The target is nitrilotriacetate monooxygenase from Robiginitomaculum sp., or possibly one domain of it. Its site comprises a short helix, neighboring strands and nearby loops.

Target sequence: MNTTSFDKAEFRKTLGQFATGVTVITTLDGAGARVGITANSFNSLSMEPPLILWSLRNSAYSLPAFAQAEFFNVHILGLGQHELSKCFARRHTDKFGGIETSKGLGGTPVLPEHAALLECKTAHHYAGGDHVIIVGEVIKYSRKDMAPLVIHAGQYTRIND

Starting 83-residue minibinder: MSALQRLFRIFRRYMRAFVKLARAGLLSAREARKFAREFRSLMRKEARKAGGDPDAKAQIKLYRRLFSAYRRRVVRRLRRRRR

Backbone model:
């Protein structure tokens, strides 16, 4: 029999061999409340114009906020920020409790600590199976001298010397 | 203003209004259905204006799907609240 079937667990493990950084992406929902989510689907896209992309599962609690967002902030996390990553990966918690945010484009929340920050304006959306691809134009950017947080094979790690 | 920018602005307007009312507890299941009908009608109108533009068609299909999925999520919460 030549039918193909996917073992989702094995497929996820296979994808996990590709080490990535970790981001926390923030915006405001339609009522002005702060929203954020951990994502490791971030990637660069274009230098001219300066574009990035990331994707969000269609079933995500935060999808309504990000789908309508005019602006959003990508925080590339640094070493020591795995607890922040875990916090913004969880559902149904007060993710911003105890965190002082400053205001980015459109009043969107900016987290105080990050290895890099990209303040984006939503450019496009594309369907991607069970995800929405979100393209942002980078309007402002900055970086700090901070080693990045890495995920590989489902584990937080770091770049070795 | 491009067709894609216009579609995004329409989608954003309806989603923002819907989210705001739902969070304030001011949206009944009947009102949610009315919002969905209005949104669908407007997307159909934009599809006619687009004249077969494949990018606009794809965007309309995406926004209709996203709005519908969120509306269903809100309606489920309204039913649980009444219990």
């Amino acid at each position: 029999m030549n039918t193909t079937s996917f073992d989702k667990a094995e497929f996820r493990k296979t994808l996990g061999q590709f080490a990535t950084g970790v981001t926390v992406i923030t915006t405001l929902d339609g009522a002005g409340a702060r929203v954020g989510i951990t994502a490791n689907s971030f990637n660069s896209l274009s230098m001219e114009p300066p574009l990035i992309l990331w994707s969000l599962r269609n079933s995500a609690y935060s999808l309504p906020a990000f789908a309508q967002a005019e602006f959003f902030n990508v925080h590339i996390l640094g070493l020591g920020q795995h607890e922040l990553s875990k916090c913004f990966a969880r559902r149904h918690t007060d993710k911003f409790g105890g965190i002082e945010t400053s205001k980015g484009l459109g009043g969107t929340p900016v987290l105080p600590e990050h290895a890099a920050l990209l303040e984006c304006k939503t450019a496009h959306h594309y369907a991607g199976g069970d995800h929405v691809i979100i393209v942002g134009e980078v309007i402002k950017y900055s970086r700090k001298d901070m080693a990045p947080l890495v995920i590989h094979a489902g584990q937080y790690t770091r770049i070795n010397d | 203003m491009s067709a894609l920018q216009r579609l995004f602005r329409i989608f954003r307007r309806y989603m923002r209004a819907f989210v705001k009312l739902a969070r304030a507890g001011l949206l009944s299941a009947r009102e949610a259905r009315k919002f969905a009908r209005e949104f669908r009608s407007l997307m159909r109108k934009e599809a006619r204006k687009a004249g077969g533009d494949p990018d606009a068609k794809a965007q309309i299909k995406l926004y209709r799907r996203l709005f519908s999925a969120y509306r269903r999520r809100v309606v489920r919460r309204l039913r649980r609240r009444r219990r």

The binder meets the site with helices 1 and 3, and each variant is compared with the baseline, the best design so far. All structures and binding effects are computed; none of these binders was made or assayed.

## Variant 1: R12N + K20F

R12N + K20F is predicted to bind more weakly. Neither helix 1 position holds a steady target contact before or after mutation, so the contacts leave the decline unexplained.

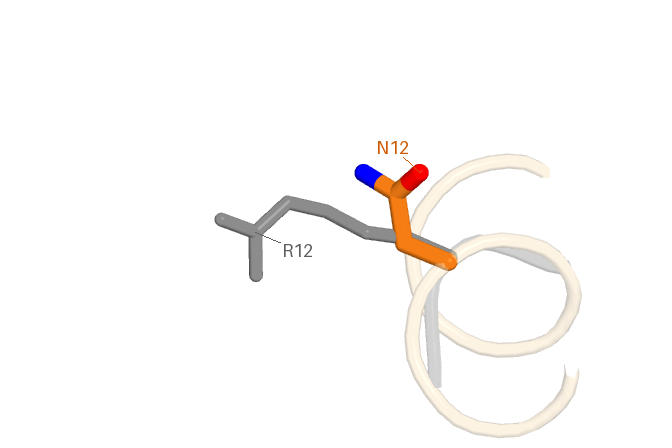
R12N, with the old binder overlaid on the new pose and no target residue near enough to draw; close-ups show old side chains gray, new ones orange and target residues blue. Each close-up shows one of several predicted models, with close polar atoms joined by dashes; a bond that most other predictions lack is treated as absent in the text.

## Variant 2: Y63L

By the model, Y63L is far less likely to bind. Binder Tyr63, in helix 3, hydrogen-bonds to the target's strand residue His125 and packs against it. Leucine offers neither a hydroxyl nor an aromatic ring, which may explain why no reliable pose emerges.

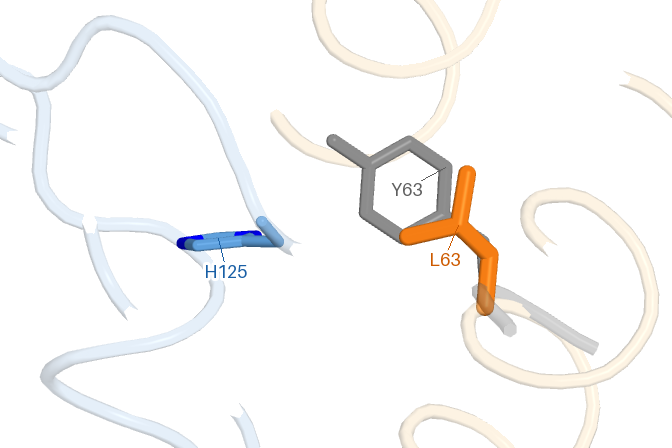
Y63L beside target His125.

## Variant 3: F11L + R77Y

F11L + R77Y is predicted to be harmless but brings no gain. In helix 1, Phe11 rests against target Ala67, which the smaller leucine only grazes. Position 77 in helix 3 has no steady contact either way. Binder Arg12 gains a hydrogen bond to target Gln68 while binder Arg73 loses one to the target's Tyr61 backbone, so the changes may offset each other.

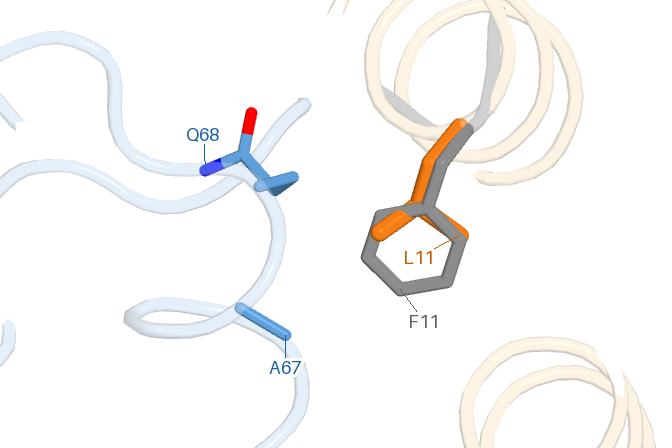
F11L near target Ala67 and Gln68.

## Variant 4: Y63W + R73Y

Y63W + R73Y underperforms severely in silico, yielding no dependable pose. It replaces both Tyr63, the partner of target His125, and Arg73 in helix 3, which lies against target Tyr61 and hydrogen-bonds to its backbone. Tryptophan is aromatic but bulkier and lacks the hydroxyl, although either mutation could be responsible.

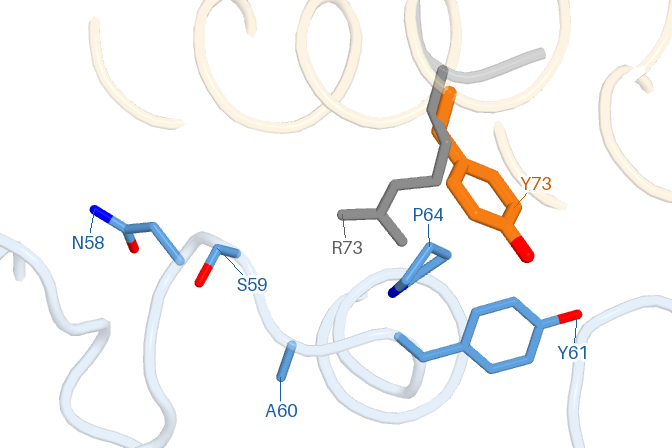
R73Y overlaid on the earlier pose, near target Asn58, Tyr61 and Pro64.

## Variant 5: L62M

L62M is predicted to be harmful. Leu62 in helix 3 nestles against the target's strand residues His125, Tyr126, Ala127 and Val132, whereas methionine keeps only Val132. Branched leucine probably fits this patch better than a flexible, linear chain. A new salt bridge from binder Arg12 to target Glu70 does not compensate.

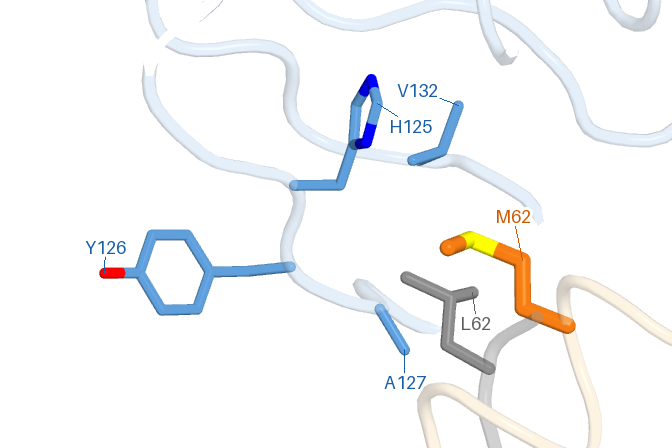
L62M among target His125, Tyr126, Ala127 and Val132.

## Variant 6: L27I + Q59A

L27I + Q59A outperforms the baseline in silico and replaces it. Loop position 27 has no steady target contact with either residue, and Ala59 in helix 3 gives up the glutamine's hydrogen bond to the target's His125 backbone. Meanwhile, binder Phe11 reaches target Gln68, and binder Arg12 settles against target Glu70 in a salt bridge. The gain may come from this closer fit of helix 1, but neither mutation can be credited alone.

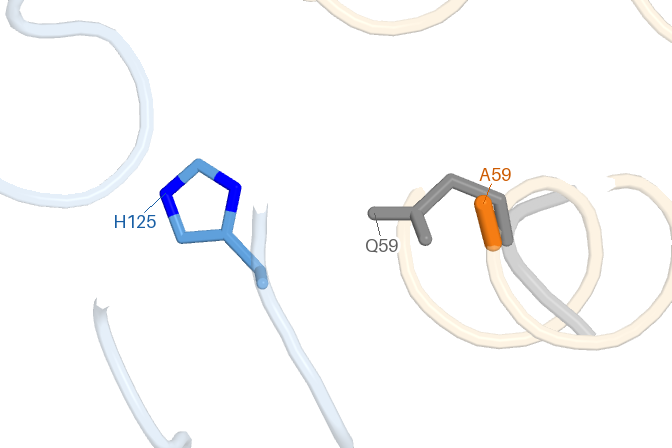
Q59A beside target His125.

## Variant 7: F8H + V19R

F8H + V19R is predicted to bind much more weakly. In helix 1, Phe8 lies against target Gln68, Thr122 and His125, and Val19 against Gly30 in a target loop. The variant cannot be placed with confidence. Both mutations put polar groups at nonpolar contacts, a plausible cause, but their effects are not separated.

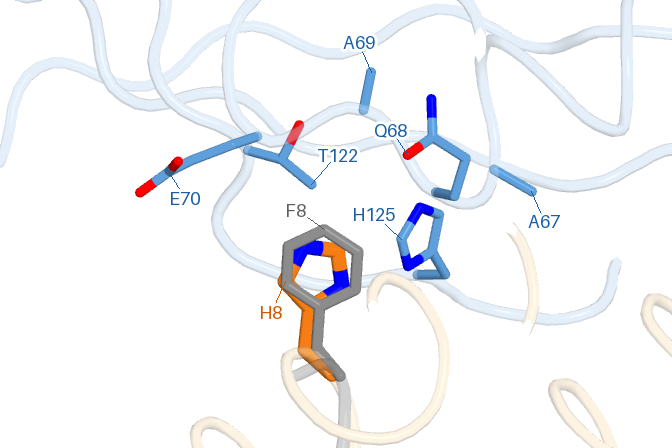
F8H overlaid on the earlier pose, near target Gln68, Thr122 and His125.

## Variant 8: F11Q + R65Q

The model rates F11Q + R65Q less likely to bind. Gln11 only brushes target Ala67 and Gln68, where the phenylalanine packs, and position 65 in helix 3 loses its marginal contact with target Ala127. Since leucine is tolerated in variant 3, position 11 may need nonpolar character more than a ring, though R65Q could contribute.

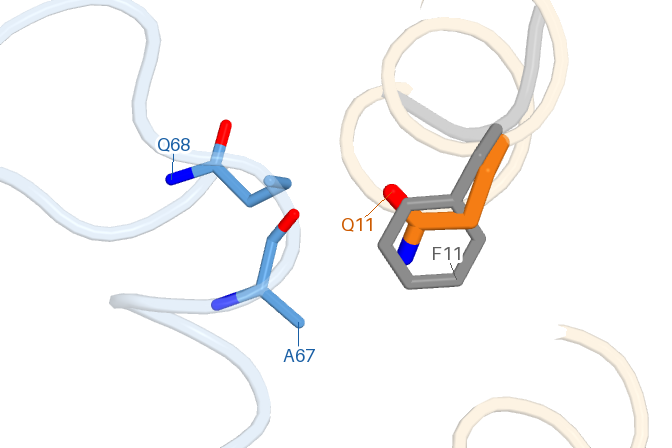
F11Q near target Ala67 and Gln68.

## Variant 9: Y63E

Y63E is predicted to be very harmful, and no credible pose is found. Glutamate can accept a hydrogen bond but cannot reproduce the ring's packing against target His125. Together with the leucine result, this suggests that the site depends on tyrosine's combination of ring and hydroxyl.

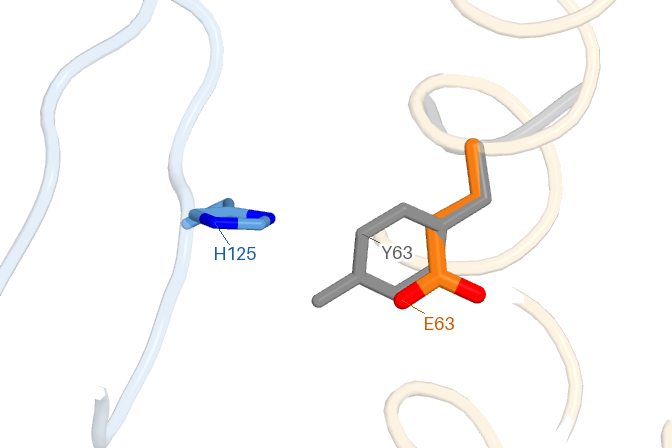
Y63E beside target His125.

## Variant 10: R12L + R73Q

R12L + R73Q is far less likely to bind, by the model, and its placement is uncertain. In the baseline, Arg12 hydrogen-bonds to the target's Gln68 backbone and pairs with Glu70, while Arg73 hydrogen-bonds to the backbone of target Ala60 and Tyr61. Both replacements are shorter and uncharged, so either or both may remove an anchor.

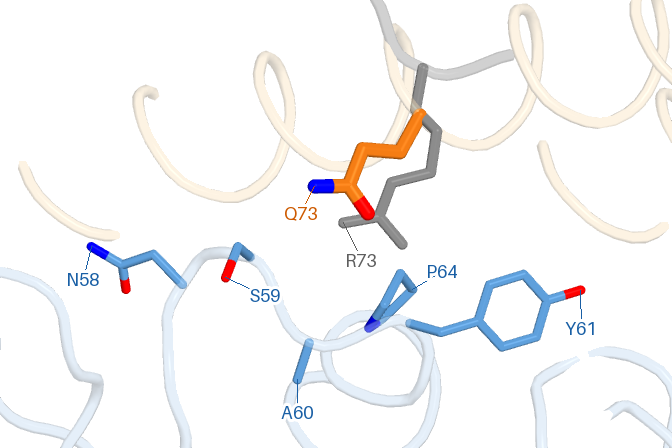
R73Q overlaid on the earlier pose, near target Ala60, Tyr61 and Pro64.

## Variant 11: V19M

V19M is predicted to bind much more tightly and becomes the baseline, retaining L27I + Q59A. Valine touches only target Gly30, whereas methionine also reaches Asp29, Pro64 and Gln68. Its longer nonpolar chain appears to fill the space between the target's loop and helix. Binder Arg12 also gains a hydrogen bond to the side chain of target Gln68.

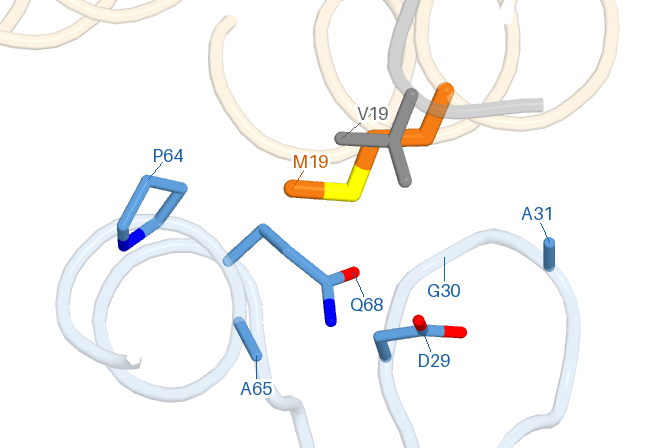
V19M among target Asp29, Gly30, Pro64 and Gln68.

## Variant 12: M15A

M15A underperforms in silico. Met15 in helix 1 covers target Pro64 and Gln68, while alanine makes only slight contact with Gln68. Binder Met19 also loses target Pro64, and binder Arg16 loses target Gly30. Despite new contacts along the target's strands, the methionine's bulk seems necessary to seat this part of helix 1.

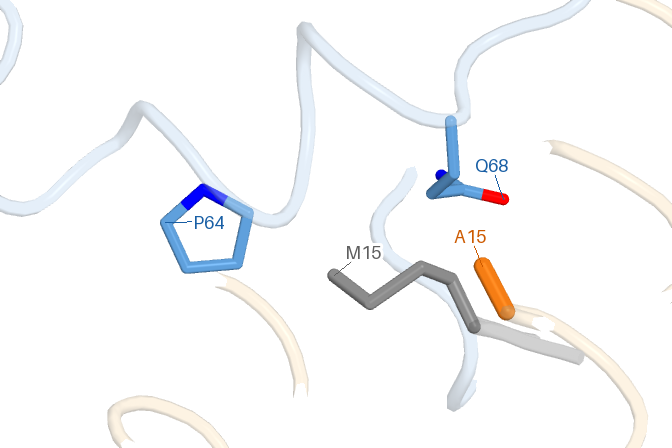
M15A near target Pro64 and Gln68.

## Variant 13: R16K

R16K leaves predicted binding essentially unchanged. Lysine keeps both the positive charge and the contact between this helix 1 position and target Gly30. Binder Arg12 loses its side-chain hydrogen bond to target Gln68 at no evident cost.

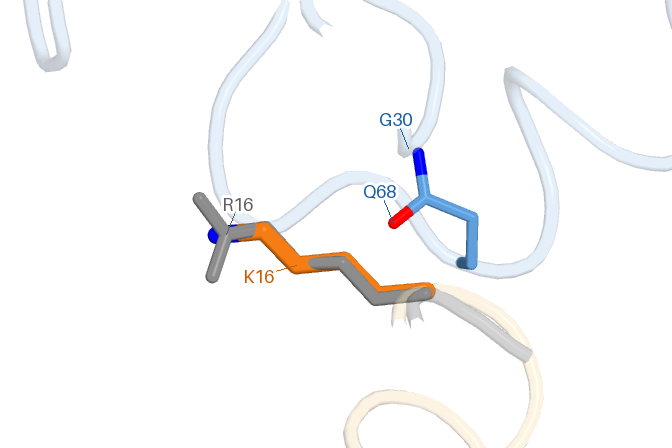
R16K near target Gly30 and Gln68.

## Variant 14: R12D + Y70L

R12D + Y70L is predicted to be strongly harmful. Asp12 loses the arginine's contacts with target Gln68 and Glu70, and its negative charge may be repelled by the latter. In helix 3, Leu70 keeps the tyrosine's contact with target Pro64 and adds Gln68. The binder shifts, taking its Phe8 and Phe11 off target Gln68. The charge reversal is a likely cause but is not isolated.

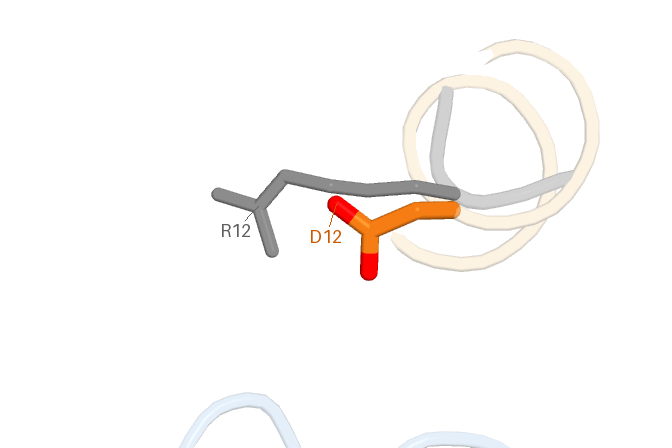
R12D, with the old binder overlaid on the new pose and no target residue near enough to draw.

## Variant 15: R77E

R77E is neutral in silico and is not carried forward. Arg77 only skims target Tyr61, and glutamate forms a hydrogen bond to it. The bond probably adds little because it lies at the edge of the interface, where water competes.

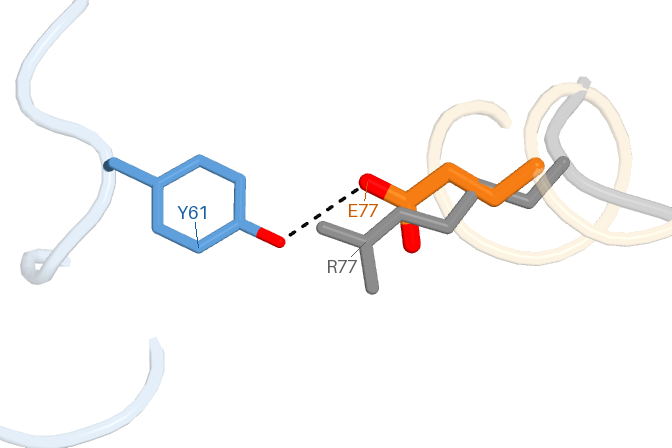
R77E beside target Tyr61.

## What the target favors

The best design is variant 11, carrying V19M + L27I + Q59A. It has a confidently modelled interface and is predicted to bind much more tightly than the starting binder.

Final sequence: MSALQRLFRIFRRYMRAFMKLARAGLISAREARKFAREFRSLMRKEARKAGGDPDAKAAIKLYRRLFSAYRRRVVRRLRRRRR

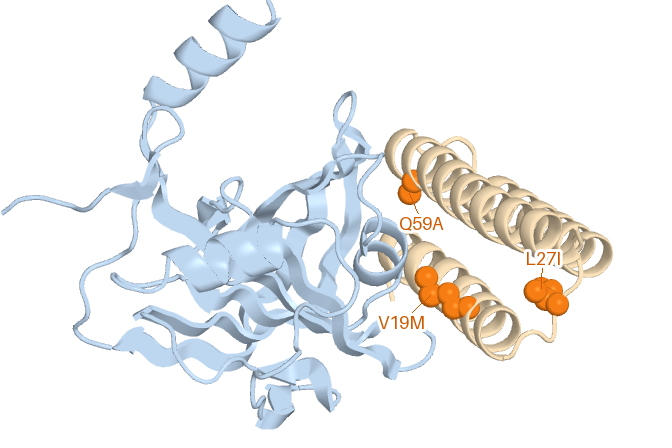
The final complex, with the target pale blue, the binder pale orange and side chains that differ from the start as orange spheres.

Against the target's strands, the predictions favor binder Tyr63, whose ring and hydroxyl engage target His125, and branched Leu62 beside target Val132. Around target Pro64, Gln68 and Gly30, they favor long nonpolar side chains, specifically binder Met15 and Met19. Evidence from paired mutations also supports keeping binder Phe8, a nonpolar residue at position 11, Arg12 facing target Gln68 and Glu70, and Arg73 facing the target's Tyr61 backbone.

Binder positions 16 and 77 tolerate the substitutions tried, and the hydrogen bond from position 59 appears dispensable. The predictions argue against replacing Tyr63, putting methionine at position 62 or truncating Met15. Less certainly, they disfavor polar groups at the nonpolar contacts of helix 1 and a negative charge facing target Glu70.